# Designing a minibinder against GrlR

The target is the negative regulator GrlR from Acinetobacter.

Target sequence: MKDGIYLLIFKSEEKDFGIGVLVVDDSKANGGDITYSYNGIIEENRLVLSLNKHNINIHSLFGDFGLLKINLSFHEDNQGYILHGNIENLQSVPLLVHAKLIGKVE

Starting binder sequence: SEEEEELIEMLERALIREARGYEGDEEAFEAFLDWLERLLERAKLPPRLRRRFRRVFRSVRRKARRIFEELRQ

This is the structural model for those sequences.
Amino acid sequence: MKDGIYLLIFKSEEKDFGIGVLVVDDSKANGGDITYSYNGIIEENRLVLSLNKHNINIHSLFGDFGLLKINLSFHEDNQGYILHGNIENLQSVPLLVHAKLIGKVE
Amino acid sequence: SEEEEELIEMLERALIREARGYEGDEEAFEAFLDWLERLLERAKLPPRLRRRFRRVFRSVRRKARRIFEELRQ
Repeated sequence: MKDGIYLLIFKSEEKDFGIGVLVVDDSKANGGDITYSYNGIIEENRLVLSLNKHNINIHSLFGDFGLLKINLSFHEDNQGYILHGNIENLQSVPLLVHAKLIGKVE
Repeated sequence: SEEEEELIEMLERALIREARGYEGDEEAFEAFLDWLERLLERAKLPPRLRRRFRRVFRSVRRKARRIFEELRQ
């Protein structure tokens, strides 16, 4: 996956259900959306992300550091990548993500 | 490029739409924007792109403030 800044579009069979931002640099991936921060690595044609809920509320009433791990296989398309896979340990929940390059890094 | 500009505008619109989905939690939305802006600043962007994103975040904050003022009724 090429270095750059990507707009992520999360898709389901029902609808596009969210967007996020991903920064790829030297096989490291960092990003987030309104709900989660993303941290991960790129290995060949796979992107492995750990998703952690933001502590947006200063007094975390729920104290919830929900950790999700996502393993995505990807291939190149016109303006970026198509990523597909599952949430680890939740194989019945498929993920489809379109990554569109919005900027190159130097 | 024209393609990059379209995607940046898409990001801007999406961020403004997310403000409406926060239902008046302005502090949480501002924290998310601050976090996202810092993430992009670390990315060692070309100066033109960095200036472009700064304008995006300024615009989003301005429009989101109006949205949150409307929701405080």

All structures and outcomes described here are model predictions, and none comes from an experiment.

## 1. F29A

The first candidate carries the binder swap F29A, and predicted binding is greatly reduced. In the starting design, which is the incumbent, F29 in helix 2 rests against I34 in a target loop. With alanine, the binder cannot be placed reliably. A methyl group probably covers too little of that hydrophobic side chain.

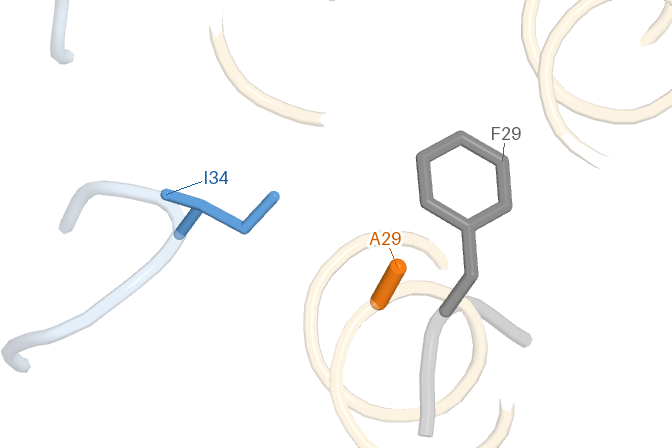
F29A beside target I34, with the old side chain in gray, the new one in orange and target residues in blue. Throughout, dashed lines are the polar contacts of just the one model drawn; the text counts only contacts that most of the models share.

## 2. L45W

With L45W, the modelled interface deteriorates sharply. L45, in the binder loop after helix 2, touches I5 on a target strand, whereas the candidate has no dependable binding position. Tryptophan is also hydrophobic, but its double ring may be too large for the space.

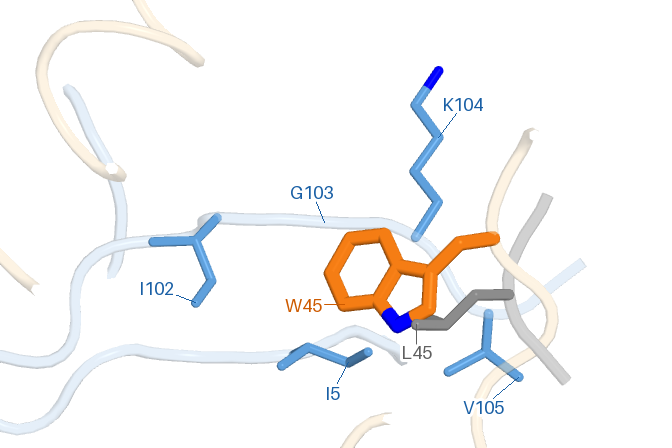
L45W with target I5 and residues I102 to V105.

## 3. L36I

L36I gives much lower predicted affinity. L36 reaches from helix 2 to target V21, and its replacement leaves the complex uncertain. Isoleucine has the same volume as leucine but branches next to the backbone, so the likely problem is shape, perhaps together with a weaker preference for helices.

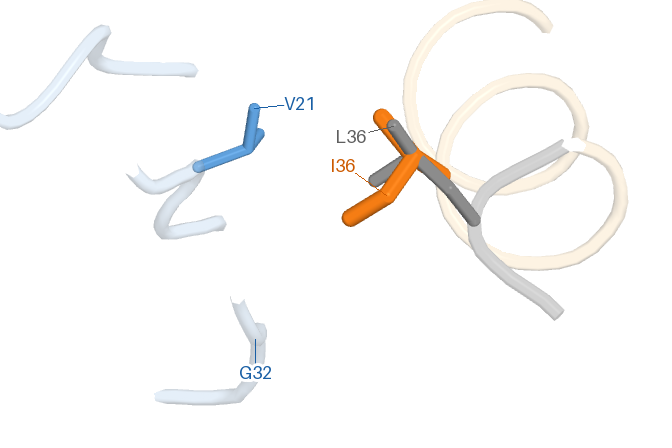
L36I with target V21 and G32.

## 4. L7Y/K44Y/L45F

Predicted binding is severely reduced for L7Y/K44Y/L45F. In the incumbent, binder L7 in helix 1 meets target K100 and I102, the backbone of loop residue K44 hydrogen-bonds to that of target E106, and L45 touches target I5. No reliable arrangement emerges with the aromatic rings in place. Crowding is plausible, but it cannot be traced to one swap.

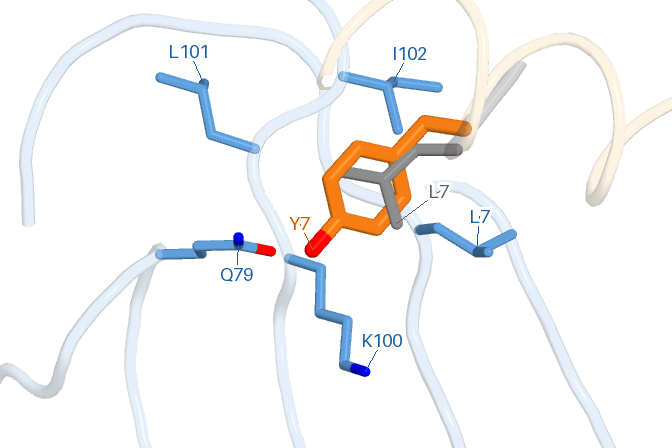
L7Y, overlaid on the incumbent's pose, near target L7, K100 and I102.

## 5. E4Y

The swap E4Y lowers predicted affinity. E4, near the start of helix 1, only grazes target I102, while tyrosine lies along target L101, I102, G103 and K104. Elsewhere, binder Y22 loses its hydrogen bond to the backbone of target I34. The ring may make its extra contact at the expense of the binder's overall fit. The starting design remains the incumbent.

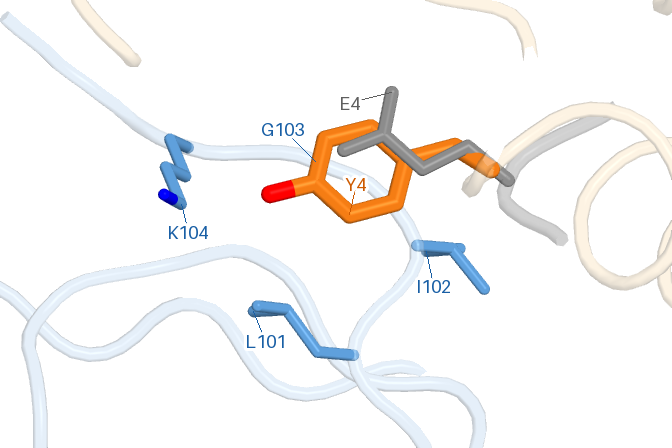
E4Y beside target residues L101 to K104.

## 6. E18Q/F29Y/F32Y

Under E18Q/F29Y/F32Y, the modelled interface deteriorates badly. Binder E18 in helix 1 and F29 and F32 in helix 2 all converge on target I34, and F32 also touches target D33. The candidate cannot be positioned with confidence. Removing a charge and adding two hydroxyl groups alters much of the chemistry around one target loop, and the individual effects cannot be separated.

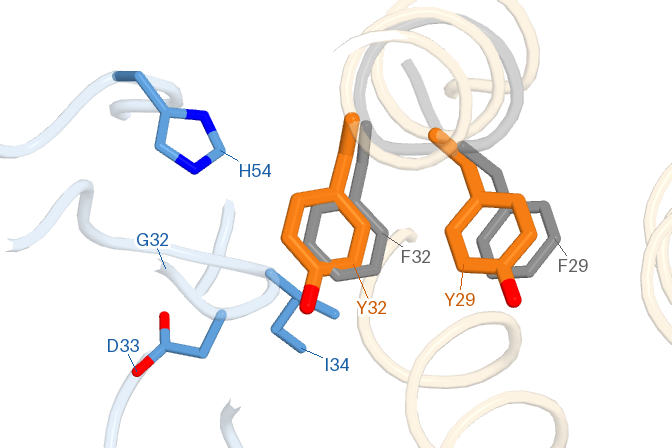
F32Y and F29Y with target G32, D33, I34 and H54.

## 7. M10L

Predicted binding is improved by M10L. This helix 1 position contacts target L7 both before and after the swap. Binder R17 gains a hydrogen bond to the backbone of target F17, while binder Y22 loses its bond to target I34, so that bond is evidently dispensable. Leucine is less flexible than methionine and may offer the same hydrophobic contact with less loss of freedom. This candidate becomes the incumbent.

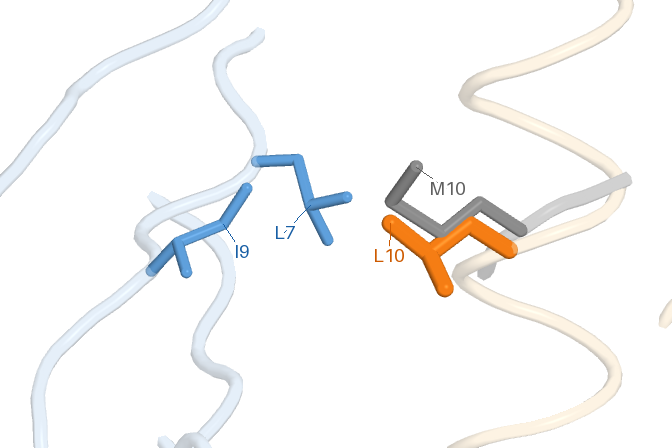
M10L with target L7 and I9.

## 8. L49T

L49T causes the modelled interface to deteriorate. L49 in helix 3 lies against target G103, but threonine keeps no consistent contact with the target. Glycine has no side chain to meet a partner halfway, so the shorter, more polar threonine probably falls short of the surface.

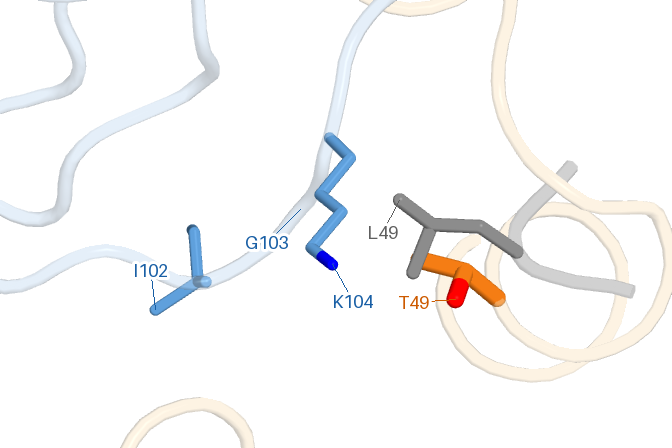
L49T with target I102, G103 and K104.

## 9. F32L/L36K/K44H

Predicted affinity is far lower with F32L/L36K/K44H. The swaps replace the binder's ring beside target D33 and I34, its leucine on target V21, and the loop lysine that touches and hydrogen-bonds to target E106. The resulting complex is unresolved. Placing a charged lysine against hydrophobic V21 is a reasonable suspect, although this candidate does not test it alone.

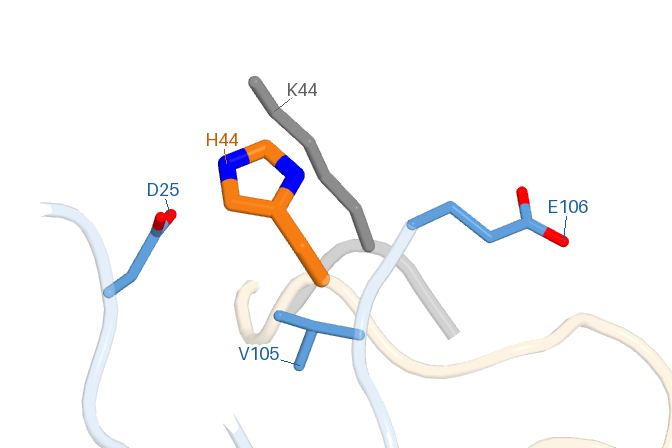
K44H, overlaid on the incumbent's pose, near target D25, V105 and E106.

## 10. F32Y

On its own, F32Y leaves predicted binding greatly reduced. F32 sits against target D33 and I34, and the tyrosine version yields no trustworthy placement. The only addition is a hydroxyl group, which needs room and a polar partner. It may lack these in this particular sequence, but the contacts do not establish a cause.

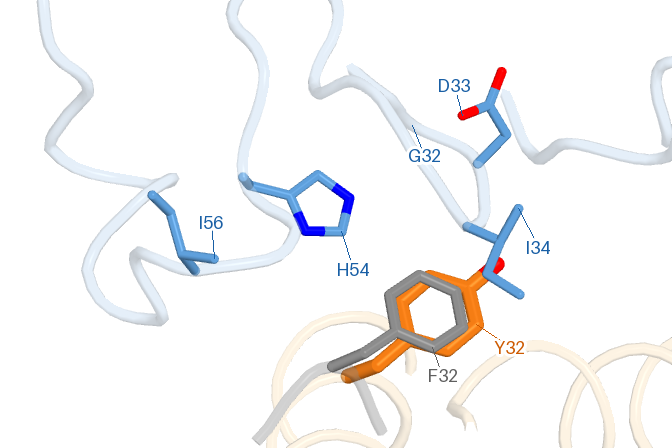
F32Y with target D33, I34, H54 and I56.

## 11. L40A

With L40A, predicted affinity is lower. L40 in helix 2 covers target I5, which alanine scarcely reaches. Binder I8, A43 and F53 gain contacts with target I102, V23 and I5, respectively, while binder K44 no longer nestles against target E106. The binder seems to resettle around the gap without making up for the missing leucine.

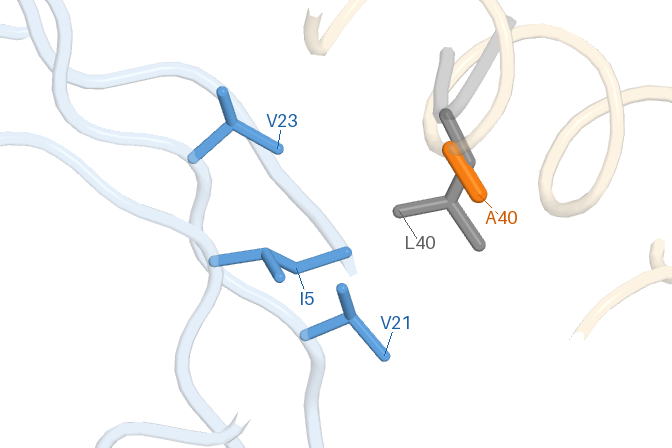
L40A with target I5, V21 and V23.

## 12. L7F/E18D/L45I

The modelled interface deteriorates steeply with L7F/E18D/L45I. Binder L7 grows into a ring beside target K100 and I102, E18 is shortened beside target I34, and L45 changes its branching beside target I5. Each swap keeps the residue's chemical class, yet the binding position becomes uncertain. Shape and reach probably matter here, though no single swap can be blamed.

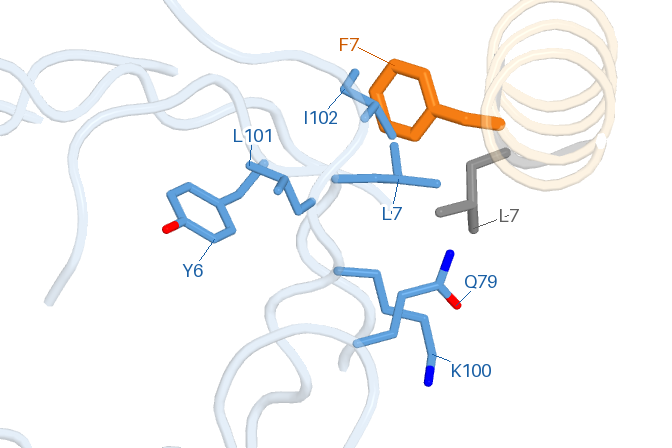
L7F, overlaid on the incumbent's pose, near target L7, K100 and I102.

## 13. W35S

W35S brings a large reduction in predicted binding. From helix 2, W35 spreads across target G31, G32, S37 and H54. Adjacent glycines leave a strand's backbone exposed, which suits a broad, flat ring. Serine cannot cover such an area, which likely explains why no convincing complex is found.

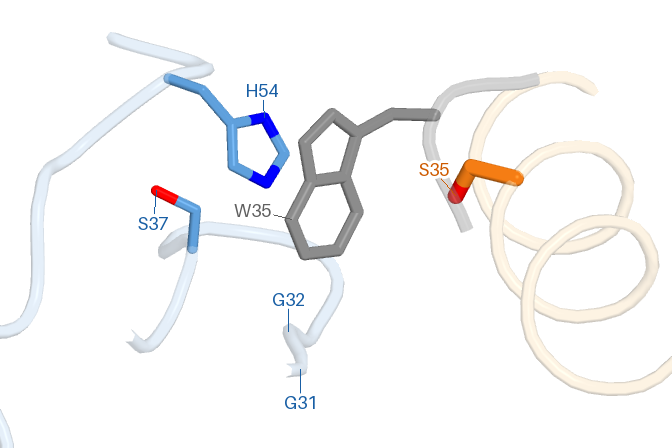
W35S with target G31, G32, S37 and H54.

## 14. E4A/R17A/L39R

For E4A/R17A/L39R, predicted affinity is much lower. In the incumbent, binder E4 brushes target L101 and I102, R17 hydrogen-bonds to the backbone of target F17, and L39 in helix 2 fits against target V23, N30 and G31. The candidate has no reliable placement. Removing R17's bond or forcing arginine into a leucine's site could be costly, but the swaps are not tested separately here.

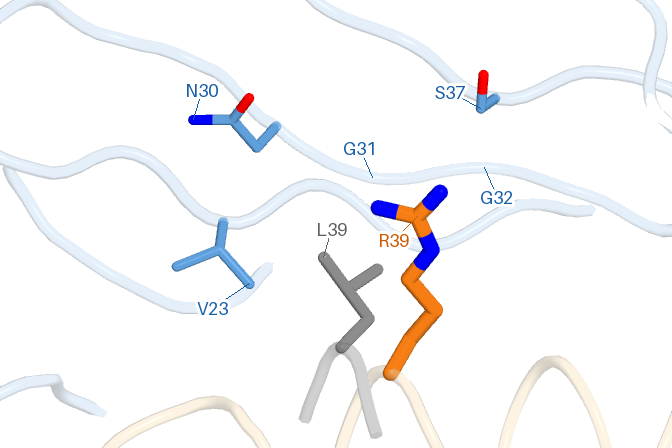
L39R with target V23, N30, G31, G32 and S37.

## 15. F29I

Predicted binding is strongly reduced by F29I. Isoleucine still contacts target I34, although binder R17 loses its hydrogen bond to target F17. These changes hardly explain so large a drop. Taken with F29A, the result suggests that the position needs the size or flat shape of phenylalanine as well as its hydrophobicity.

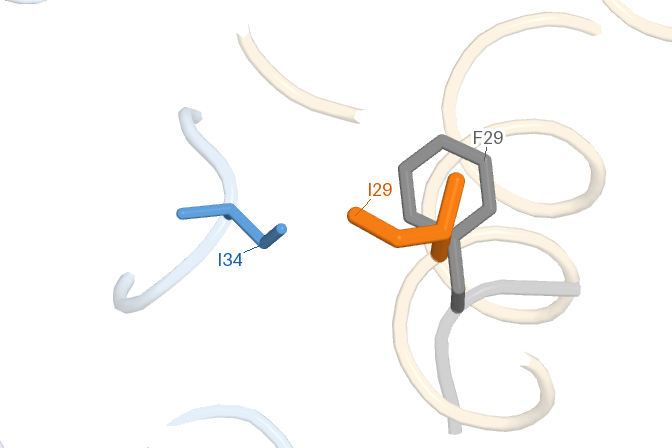
F29I beside target I34.

## 16. E4A

When E4A is made alone, the modelled interface improves. Glutamate lightly touches target L101 and I102, and alanine just reaches I102. Binder I8 gains contact with target I102 and binder A43 with target V23, while L49 loosens from target G103.

Alanine favors helices and removes a charge beside hydrophobic residues. Since bulky tyrosine lowered predicted affinity here, a small side chain may also help helix 1 settle. The loss in candidate 14 now points more toward R17A or L39R. The new incumbent carries E4A/M10L.

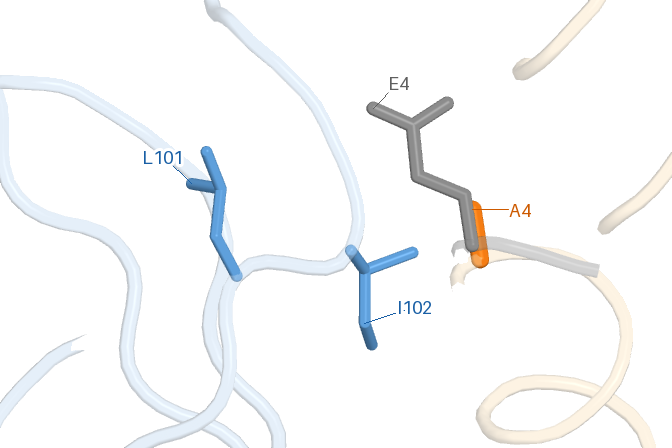
E4A with target L101 and I102.

## 17. L49M

Predicted affinity is lower after L49M. In the current incumbent, L49 skims target I5, I102 and G103, and methionine keeps only the light touches on the latter two. Binder I8 also loses its contact with target I102. With threonine and methionine both faring worse, leucine's branched tip may help hold this part of the binder in position.

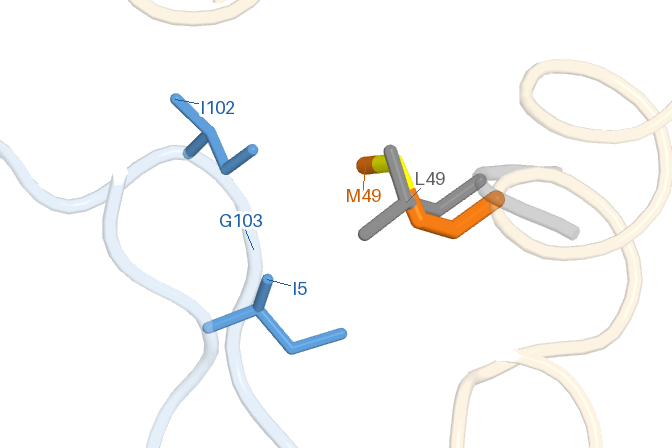
L49M with target I5, I102 and G103.

## 18. A43E

With A43E, predicted binding is reduced. A43, in the loop after helix 2, touches target V23. Glutamate keeps that contact and extends to target V105, but it brings a negative charge close to target D25. Binder L10 also loses contact with target I19. Repulsion between the acidic side chains probably outweighs the added surface.

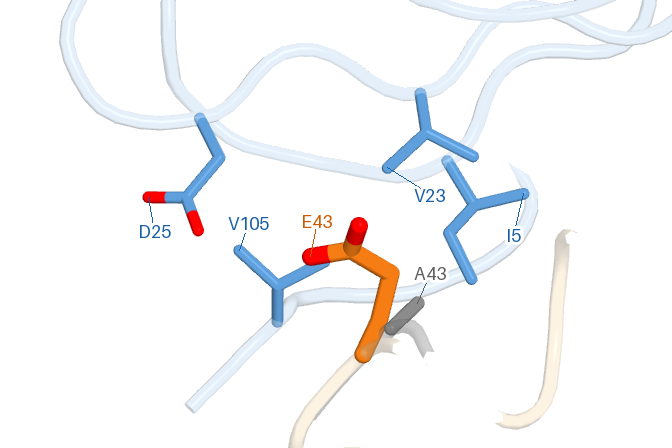
A43E with target I5, V23, D25 and V105.

## 19. L7N/F32Y/P46S

L7N/F32Y/P46S gives higher predicted affinity, and the candidate becomes the incumbent. Binder L7 touched target L7, K100 and I102, whereas asparagine stays against K100 and hydrogen-bonds to the backbone of target L101. Y32 keeps the contacts with target D33 and I34 but gives up one with H54. In the binder loop, P46 rested on target E106, and S46 now bonds to it through a backbone amide hydrogen, which proline lacks.

Elsewhere, binder E18 shifts from target I34 to I19, and L49 regains target G103. Binder L10 and L11 lose contact with target I19 and V21, respectively.

The new hydrogen bonds plausibly help, but no swap can be credited individually. F32Y sharply reduced predicted binding in candidate 10, so its effect appears to depend on the surrounding sequence.

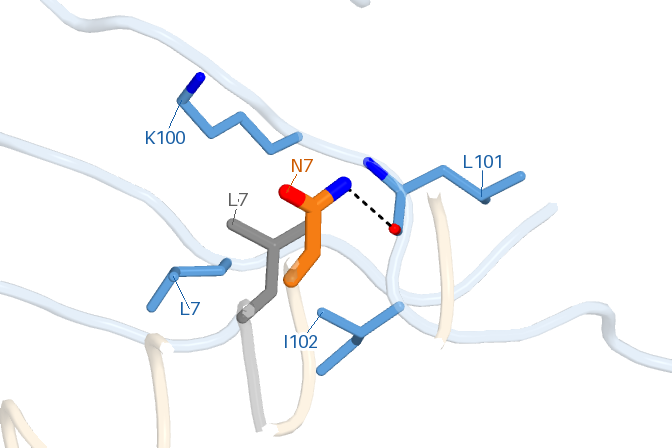
L7N with target L7, K100, L101 and I102.

## What the target wants from a binder

The best design overall carries E4A/L7N/M10L/F32Y/P46S. Its interface is modelled with confidence, and its predicted binding is greatly improved over the start.

Final binder sequence: SEEAEENIELLERALIREARGYEGDEEAFEAYLDWLERLLERAKLSPRLRRRFRRVFRSVRRKARRIFEELRQ

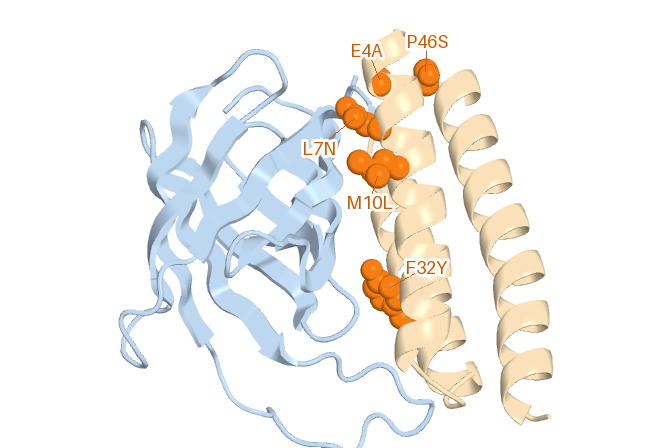
The final complex, with the target in pale blue, the binder in pale orange and the side chains changed from the start as orange spheres.

The predictions favor a closely fitted hydrophobic face on binder helix 2. It needs phenylalanine at position 29 against target I34 and tryptophan at 35 over target G31 and G32. Leucine is preferred at binder positions 36 and 40, against target V21 and I5, and at 45 and 49, against target I5 and G103. Binder L39 also belongs to this face, though it was changed only in combination. Binder position 32 keeps an aromatic ring, with tyrosine accepted only in the final context.

On helix 1, the predictions favor a small residue at position 4 beside target I102, and leucine at 10 against target L7. Polar groups appear useful where they find a partner: binder N7 bonds to the backbone of target L101, and the backbones of binder K44 and S46 bond to target E106.

The predictions argue against shrinking the main hydrophobic side chains, putting large rings at binder positions 4 or 45, and placing an acid at 43 near target D25. Even the conservative-looking swaps L36I and F29I are costly in these models, and added contact does not by itself raise predicted affinity.